# Minibinder variants against translation initiation factor 5A

The target was translation initiation factor 5A from Methanosphaera stadtmanae.

Target sequence: MATKVAEIKTLKQGKYLVLGGEASKITSISTSSPGKHGAAKARIEAVGIFDNQKRSLVKPVNAKVDIPIIDKRVGQVLAIMGEEVQLMDLETYETIDLPIPEDLKGDIAEGKEVEYIEAMGNMKIMRTKGGN

Starting binder sequence: SDKYEVVEIDGFTLIIRYERTDEGVYVEYELKKEDGEVVYTAQKLFPNMKEAREFAKGLEQELREFIREYRADEAR

Backbone model:
Amino acid sequence: MATKVAEIKTLKQGKYLVLGGEASKITSISTSSPGKHGAAKARIEAVGIFDNQKRSLVKPVNAKVDIPIIDKRVGQVLAIMGEEVQLMDLETYETIDLPIPEDLKGDIAEGKEVEYIEAMGNMKIMRTKGGN
Amino acid sequence: SDKYEVVEIDGFTLIIRYERTDEGVYVEYELKKEDGEVVYTAQKLFPNMKEAREFAKGLEQELREFIREYRADEAR
């Protein structure tokens, strides 16, 4: 599984980390310093990209975490099959079937280009190309 | 300035910044001591600017507890 290691202090909102074995997108991150005793700590809230579960973490800012390597791809909609679409990846020309995200059901049509991601063995359509 | 807000809290300085993105509005804020040392930072995502500003209105009260704990530890 493609991940890399980074210190928590390098993370920002909109970045990703692995929590609970899942690639997760950071929605909140804070750091606080002690007055005198102890180490600065970070509090991170994130949502799993593929399972939409909220997860949190409290660790020292120098603690290391795994960062998922995110592969961003573009596919063209070949067919709409109920709750899924068949895409052709525009770089590899392979076809895949992926669920239609609820928030994109009105935007997906045959011939449309969509951005999708692969991370840690999972794939998800993120947006229609040129917009949400 | 019109890029960020500055609030004084018990001798500390709170700086608040908003960043609009495709995913919503990020509120970025930090708290500084008199000497300029940053002792608290945070970034938090909200669906829209209205909710982000409402959250920010409550930051002064929420950070007073952090300041109290920070000073108590500093004094030990």

Binding was never measured, and every structure and outcome described here is a computational prediction.

## The binder helix and the target loop

The first candidate, Y70F, was predicted to be deleterious. In the binder helix, either ring lay against target S33, P34 and G35, so the local contacts did not explain the result. Elsewhere, binder T41 lost its side-chain hydrogen bond to target T31, and binder Y26 and Q43 lost contacts with target Q13.

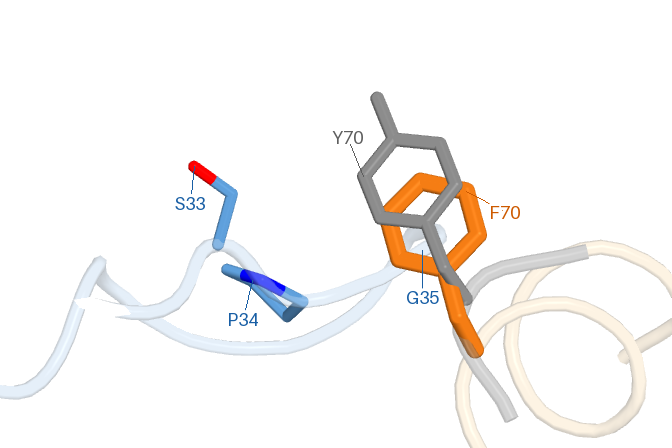
Y70F beside target S33, P34 and G35, with the old side chain in gray, the new one in orange and target residues in blue. Here and below, any dashes link polar atoms that lie close in one sampled model; the text follows the consensus of the predictions, so the two can differ.

With D73S/R76D, computed binding went down sharply. Binder D73, in the helix, had hydrogen-bonded to the backbone of target G35, K36 and H37, and the backbone of the terminal R76 to target K36. The mutant could not be placed reliably on the target, and the effects of its mutations could not be separated.

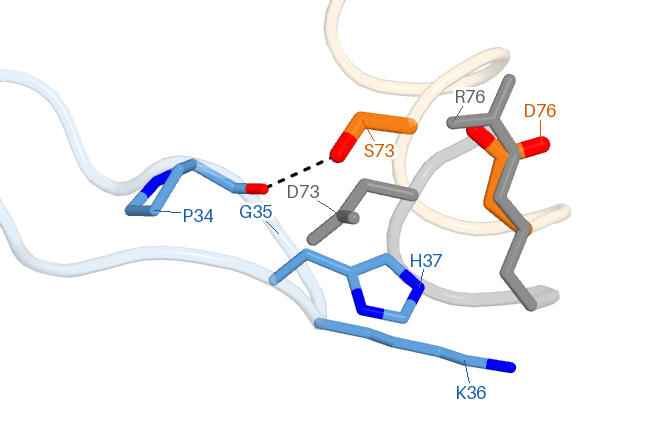
D73S/R76D with target P34, G35, K36 and H37.

## The paired strands and their flanks

Y40K was predicted to be beneficial and became the running best. On binder strand 4, the tyrosine had rested against target S30 and S32, whereas the lysine hydrogen-bonded to S32. A flexible polar side chain may suit these small hydroxyl-bearing residues better than a bulky ring.

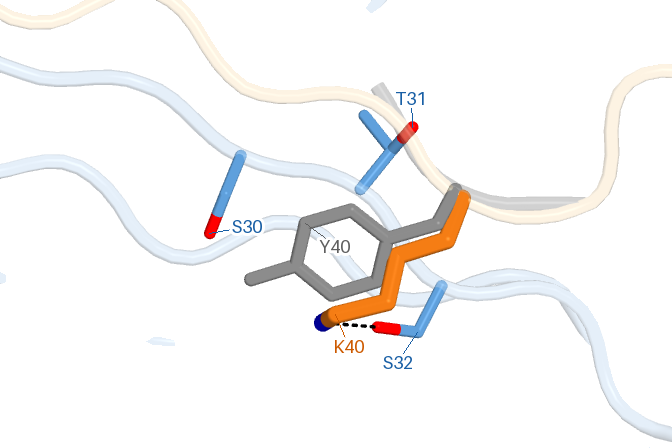
Y40K alongside target S30, T31 and S32.

The next candidate, T41N, probably ranked lower and was not kept. Asparagine preserved the backbone pairing of strand 4 with target T31 but lacked the threonine's side-chain hydrogen bond to that residue, a plausible cause of any decline.

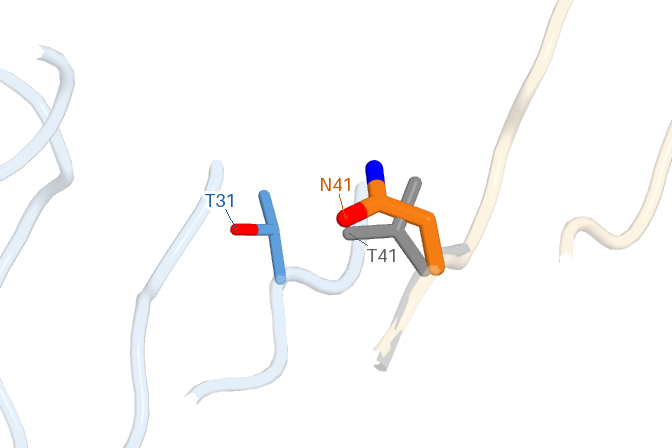
T41N opposite target T31.

Q43E improved the modelled interface and joined Y40K in the running best. The glutamate kept the glutamine's contacts with target K12, Q13 and I29 and added a salt bridge to K12. Placing a negative charge beside that lysine, with little change in shape, likely accounted for the gain.

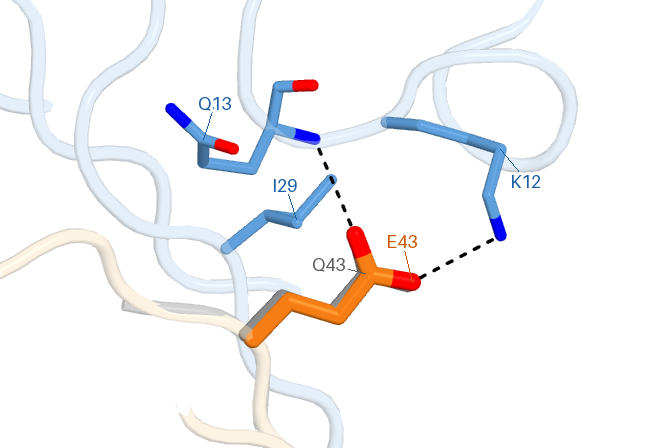
Q43E among target K12, Q13 and I29.

The L45G candidate was predicted to bind much more weakly. Its strand 4 backbone still paired with target T27, but the leucine's contact with target Q13 was gone. Binder Y26 also left Q13, binder K40 lost its bond to target S32, and binder K44 lost a salt bridge that it made with target E45 in the running best. Glycine may have loosened the strand in this sequence context.

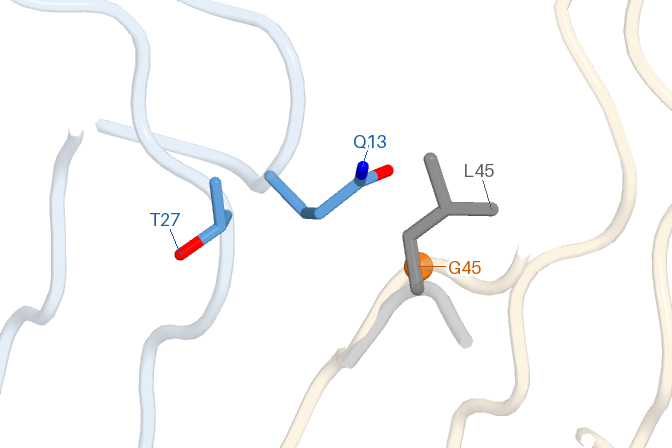
L45G near target Q13 and T27.

K44H/Y70P ranked far lower, and no dependable bound arrangement emerged. The pair removed both the lysine that bridged to target E45 and the ring that covered target S33, P34 and G35. Proline tends to disrupt helices, although its share of the loss was not isolated.

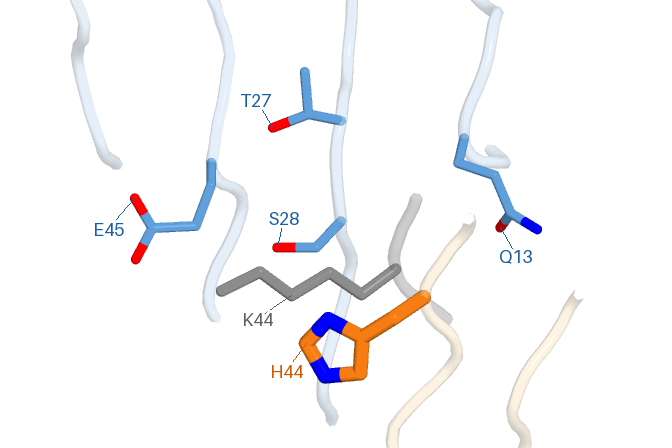
K44H with target Q13, T27, S28 and E45.

With T41Y, the modelled interface deteriorated. Like asparagine, tyrosine retained the backbone pairing with target T31 without the side-chain hydrogen bond, suggesting that a hydroxyl was useful here only close to the backbone. The bond from binder K40 to target S32 also disappeared.

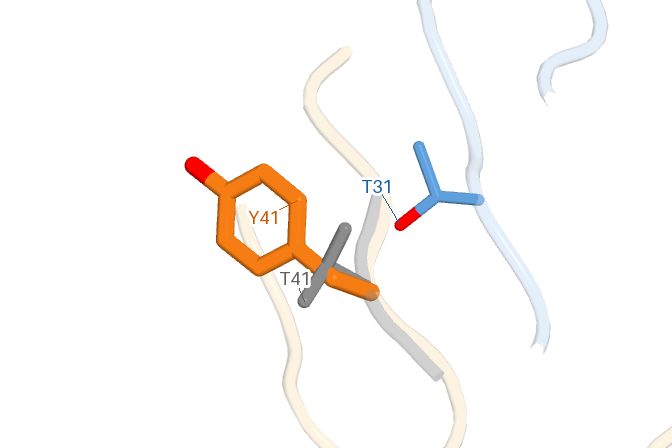
T41Y opposite target T31.

K40H/L45A was predicted to be strongly deleterious. The mutated sites offered little explanation: histidine hydrogen-bonded to target S32 and the T31 backbone, and alanine still touched target Q13. Elsewhere, the salt bridges from binder E43 to target K12 and from binder K44 to target E45 were lost. Neither mutation could be blamed alone.

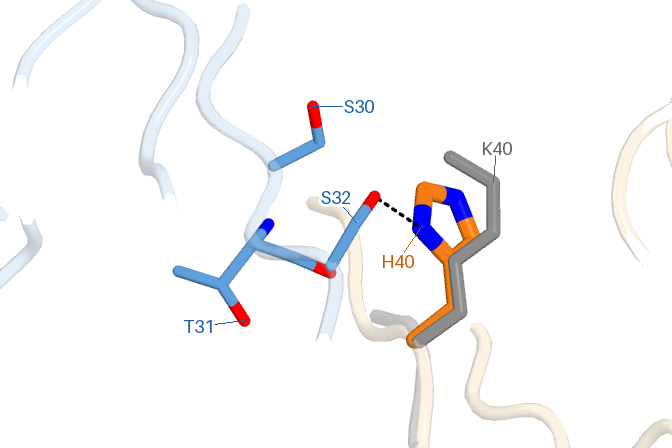
K40H alongside target S30, T31 and S32.

Computed binding went up with Y26L/E43Q, which became the running best. Leucine on binder strand 3 took over the tyrosine's contact with target Q13, while the return to glutamine gave up the salt bridge to target K12. This design differed from the lower-ranked Y40K candidate only by Y26L, which pointed to the leucine as helpful, though the contacts did not show why.

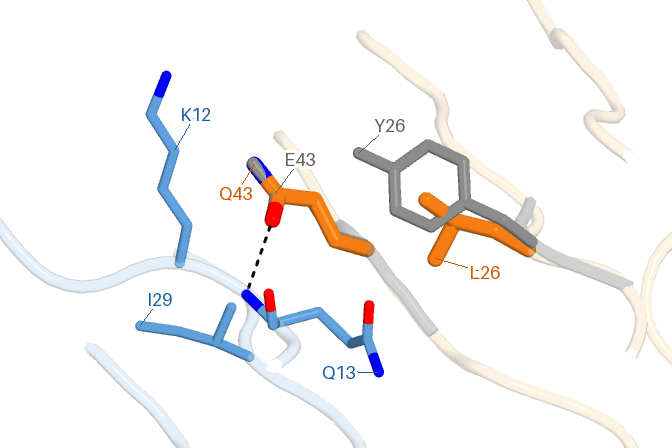
Y26L/E43Q around target K12, Q13 and I29.

## Around the binder's C-terminal end

Y70N made the modelled interface deteriorate markedly. The short asparagine only grazed target S33, P34 and G35, and nearby binder D73 lost its packing against target K36 and a hydrogen bond to target H37. New backbone bonds from binder E74 and R76 did not compensate. The tyrosine's bulk probably helped seat the helix against this loop.

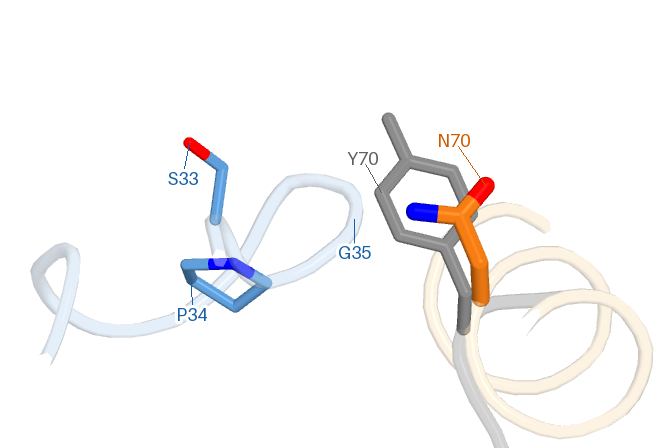
Y70N beside target S33, P34 and G35.

R76Q was predicted to be neutral and was not carried forward. The terminal residue's hydrogen bond to target K36 came from its backbone and survived the substitution. An added contact with target H37 brought no evident benefit.

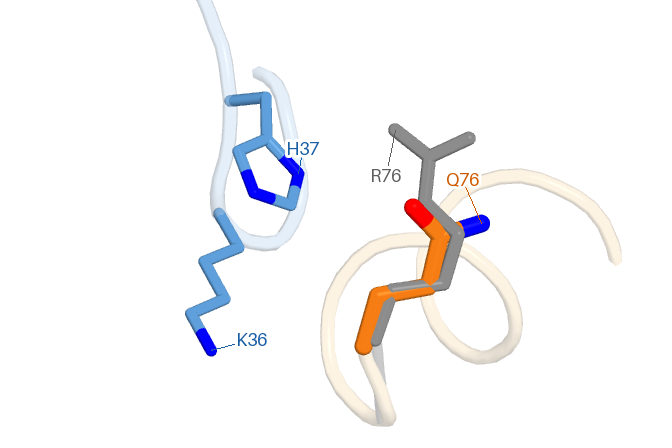
R76Q near target K36 and H37.

L45G/R76Q ranked about level with the running best, which stayed in place. Glycine again lost the contact with target Q13 while pairing with target T27, and glutamine again touched target H37. The wider losses seen earlier with L45G did not recur. The binder now carried L26, Q43 and Q76, so the cost of glycine apparently depended on the rest of the sequence.

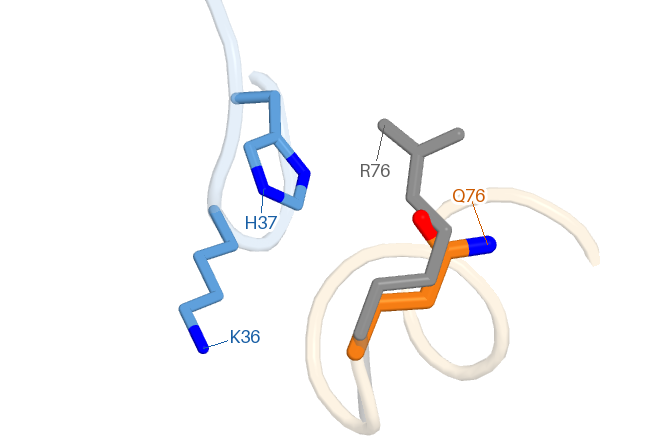
R76Q with target K36 and H37.

The D73Q candidate was predicted to bind more weakly. Glutamine only brushed target P34, K36 and H37, giving up the aspartate's hydrogen bonds to the loop, and a new salt bridge from binder E23 to target R127 did not offset this. A short carboxylate is well suited to accepting bonds from successive backbone amides, which may explain the preference.

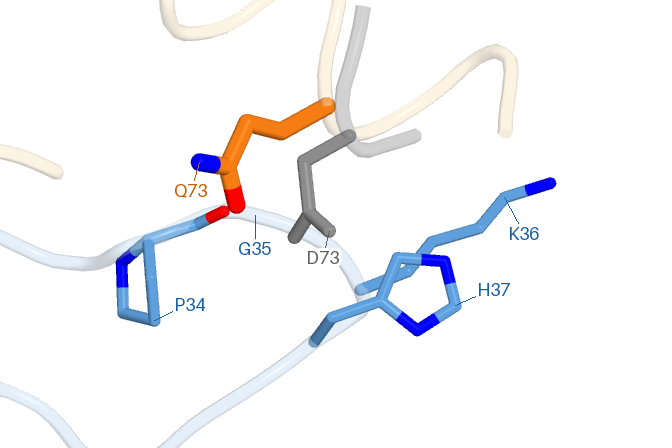
D73Q beside target P34, G35, K36 and H37.

R71K left computed binding essentially unchanged and was not retained. Neither side chain at this helix position made a lasting contact with the target, consistent with tolerance of a swap that preserved the charge.

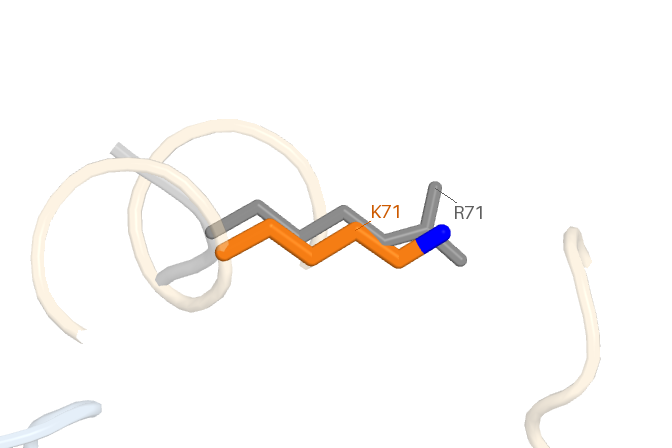
R71K, with no target residue near enough to be drawn.

## Side chains of the binder sheet

K44S was predicted to be neutral, leaving the running best as it was. The lysine had leaned on target S28 and formed a salt bridge with target E45, whereas serine hydrogen-bonded to S28. Either the new bond made up the difference or the salt bridge contributed little.

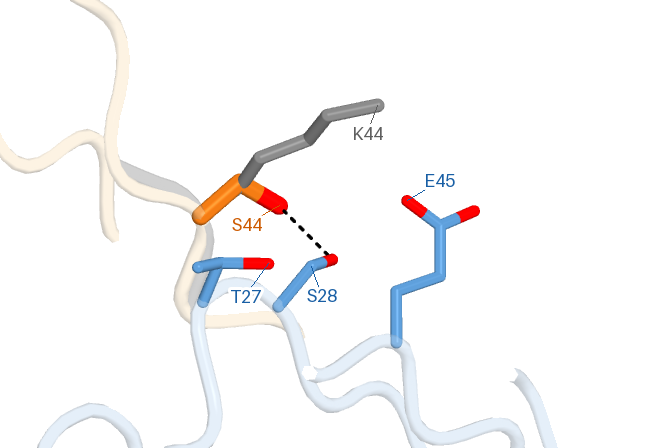
K44S with target T27, S28 and E45.

With L26H/T41M, computed binding went down. Histidine stayed against target Q13 and added a hydrogen bond to it, while methionine lost the side-chain bond to target T31. Binder R76 also lost its bond to target K36. The result resembled those of the other T41 replacements, but either mutation could have contributed.

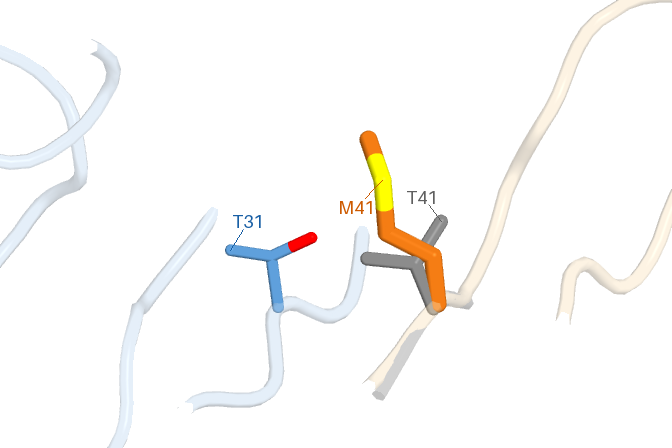
T41M opposite target T31.

Q43E/K44R ranked about the same as the running best and was not adopted. Glutamate restored the salt bridge to target K12, while arginine touched target S28 without bridging to target E45. The changes may have cancelled, or glutamate may have mattered less in the presence of binder L26.

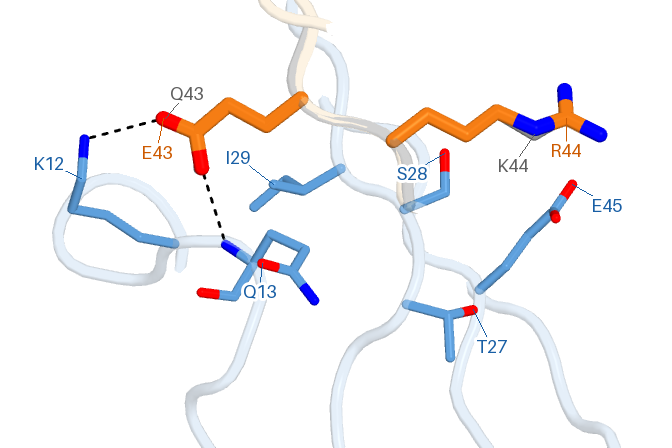
Q43E/K44R among target K12, Q13, S28, I29 and E45.

Q43D was predicted to be deleterious. Aspartate kept the backbone pairing and packing with target I29 but no longer contacted target K12 or the Q13 backbone. Being one methylene shorter than glutamine or glutamate, it probably could not reach them.

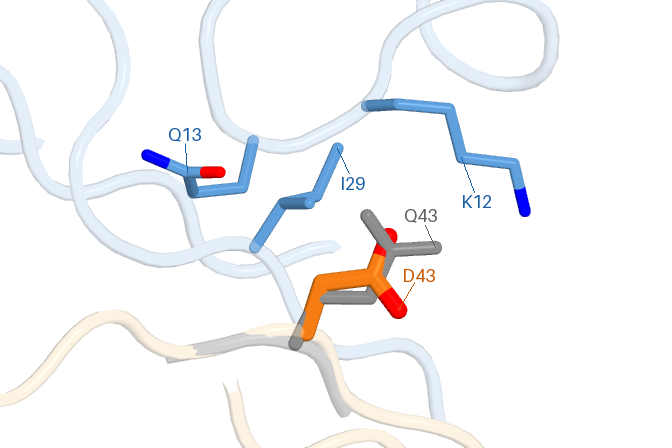
Q43D among target K12, Q13 and I29.

## The interface as a whole

The best design overall came from the Y26L/E43Q candidate and differed from the start by Y26L/Y40K. It ranked far higher than the starting binder, and its interface was predicted with confidence.

Final binder sequence: SDKYEVVEIDGFTLIIRYERTDEGVLVEYELKKEDGEVVKTAQKLFPNMKEAREFAKGLEQELREFIREYRADEAR

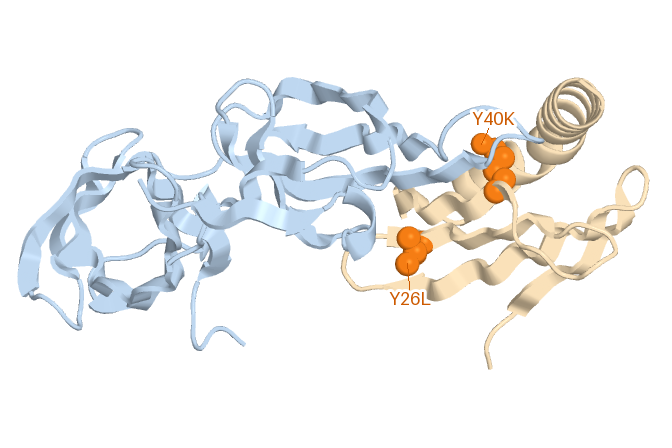
The final complex, with the target in pale blue, the binder in pale orange and the side chains that differ from the start as orange spheres.

The predictions favored a binder strand whose positions 39, 41, 43 and 45 paired through the backbone with target S33, T31, I29 and T27. Along it, they preferred lysine at 40 to bond with target S32, threonine at 41 to bond with target T31, and glutamine or glutamate at 43 to reach target K12 and Q13. Leucines at binder positions 26 and 45 lay against target Q13. Replacing T41 or shortening residue 43 was disfavored, and trimming L45 was risky, although tolerated in one context.

At the target loop from P34 to H37, the predictions favored a helix presenting tyrosine at 70 for packing and aspartate at 73 for hydrogen bonds to the loop backbone. Every candidate that replaced either ranked lower, even with phenylalanine at 70. Binder positions 44, 71 and 76 were more permissive, accepting serine, lysine and glutamine, respectively, with little change in computed binding.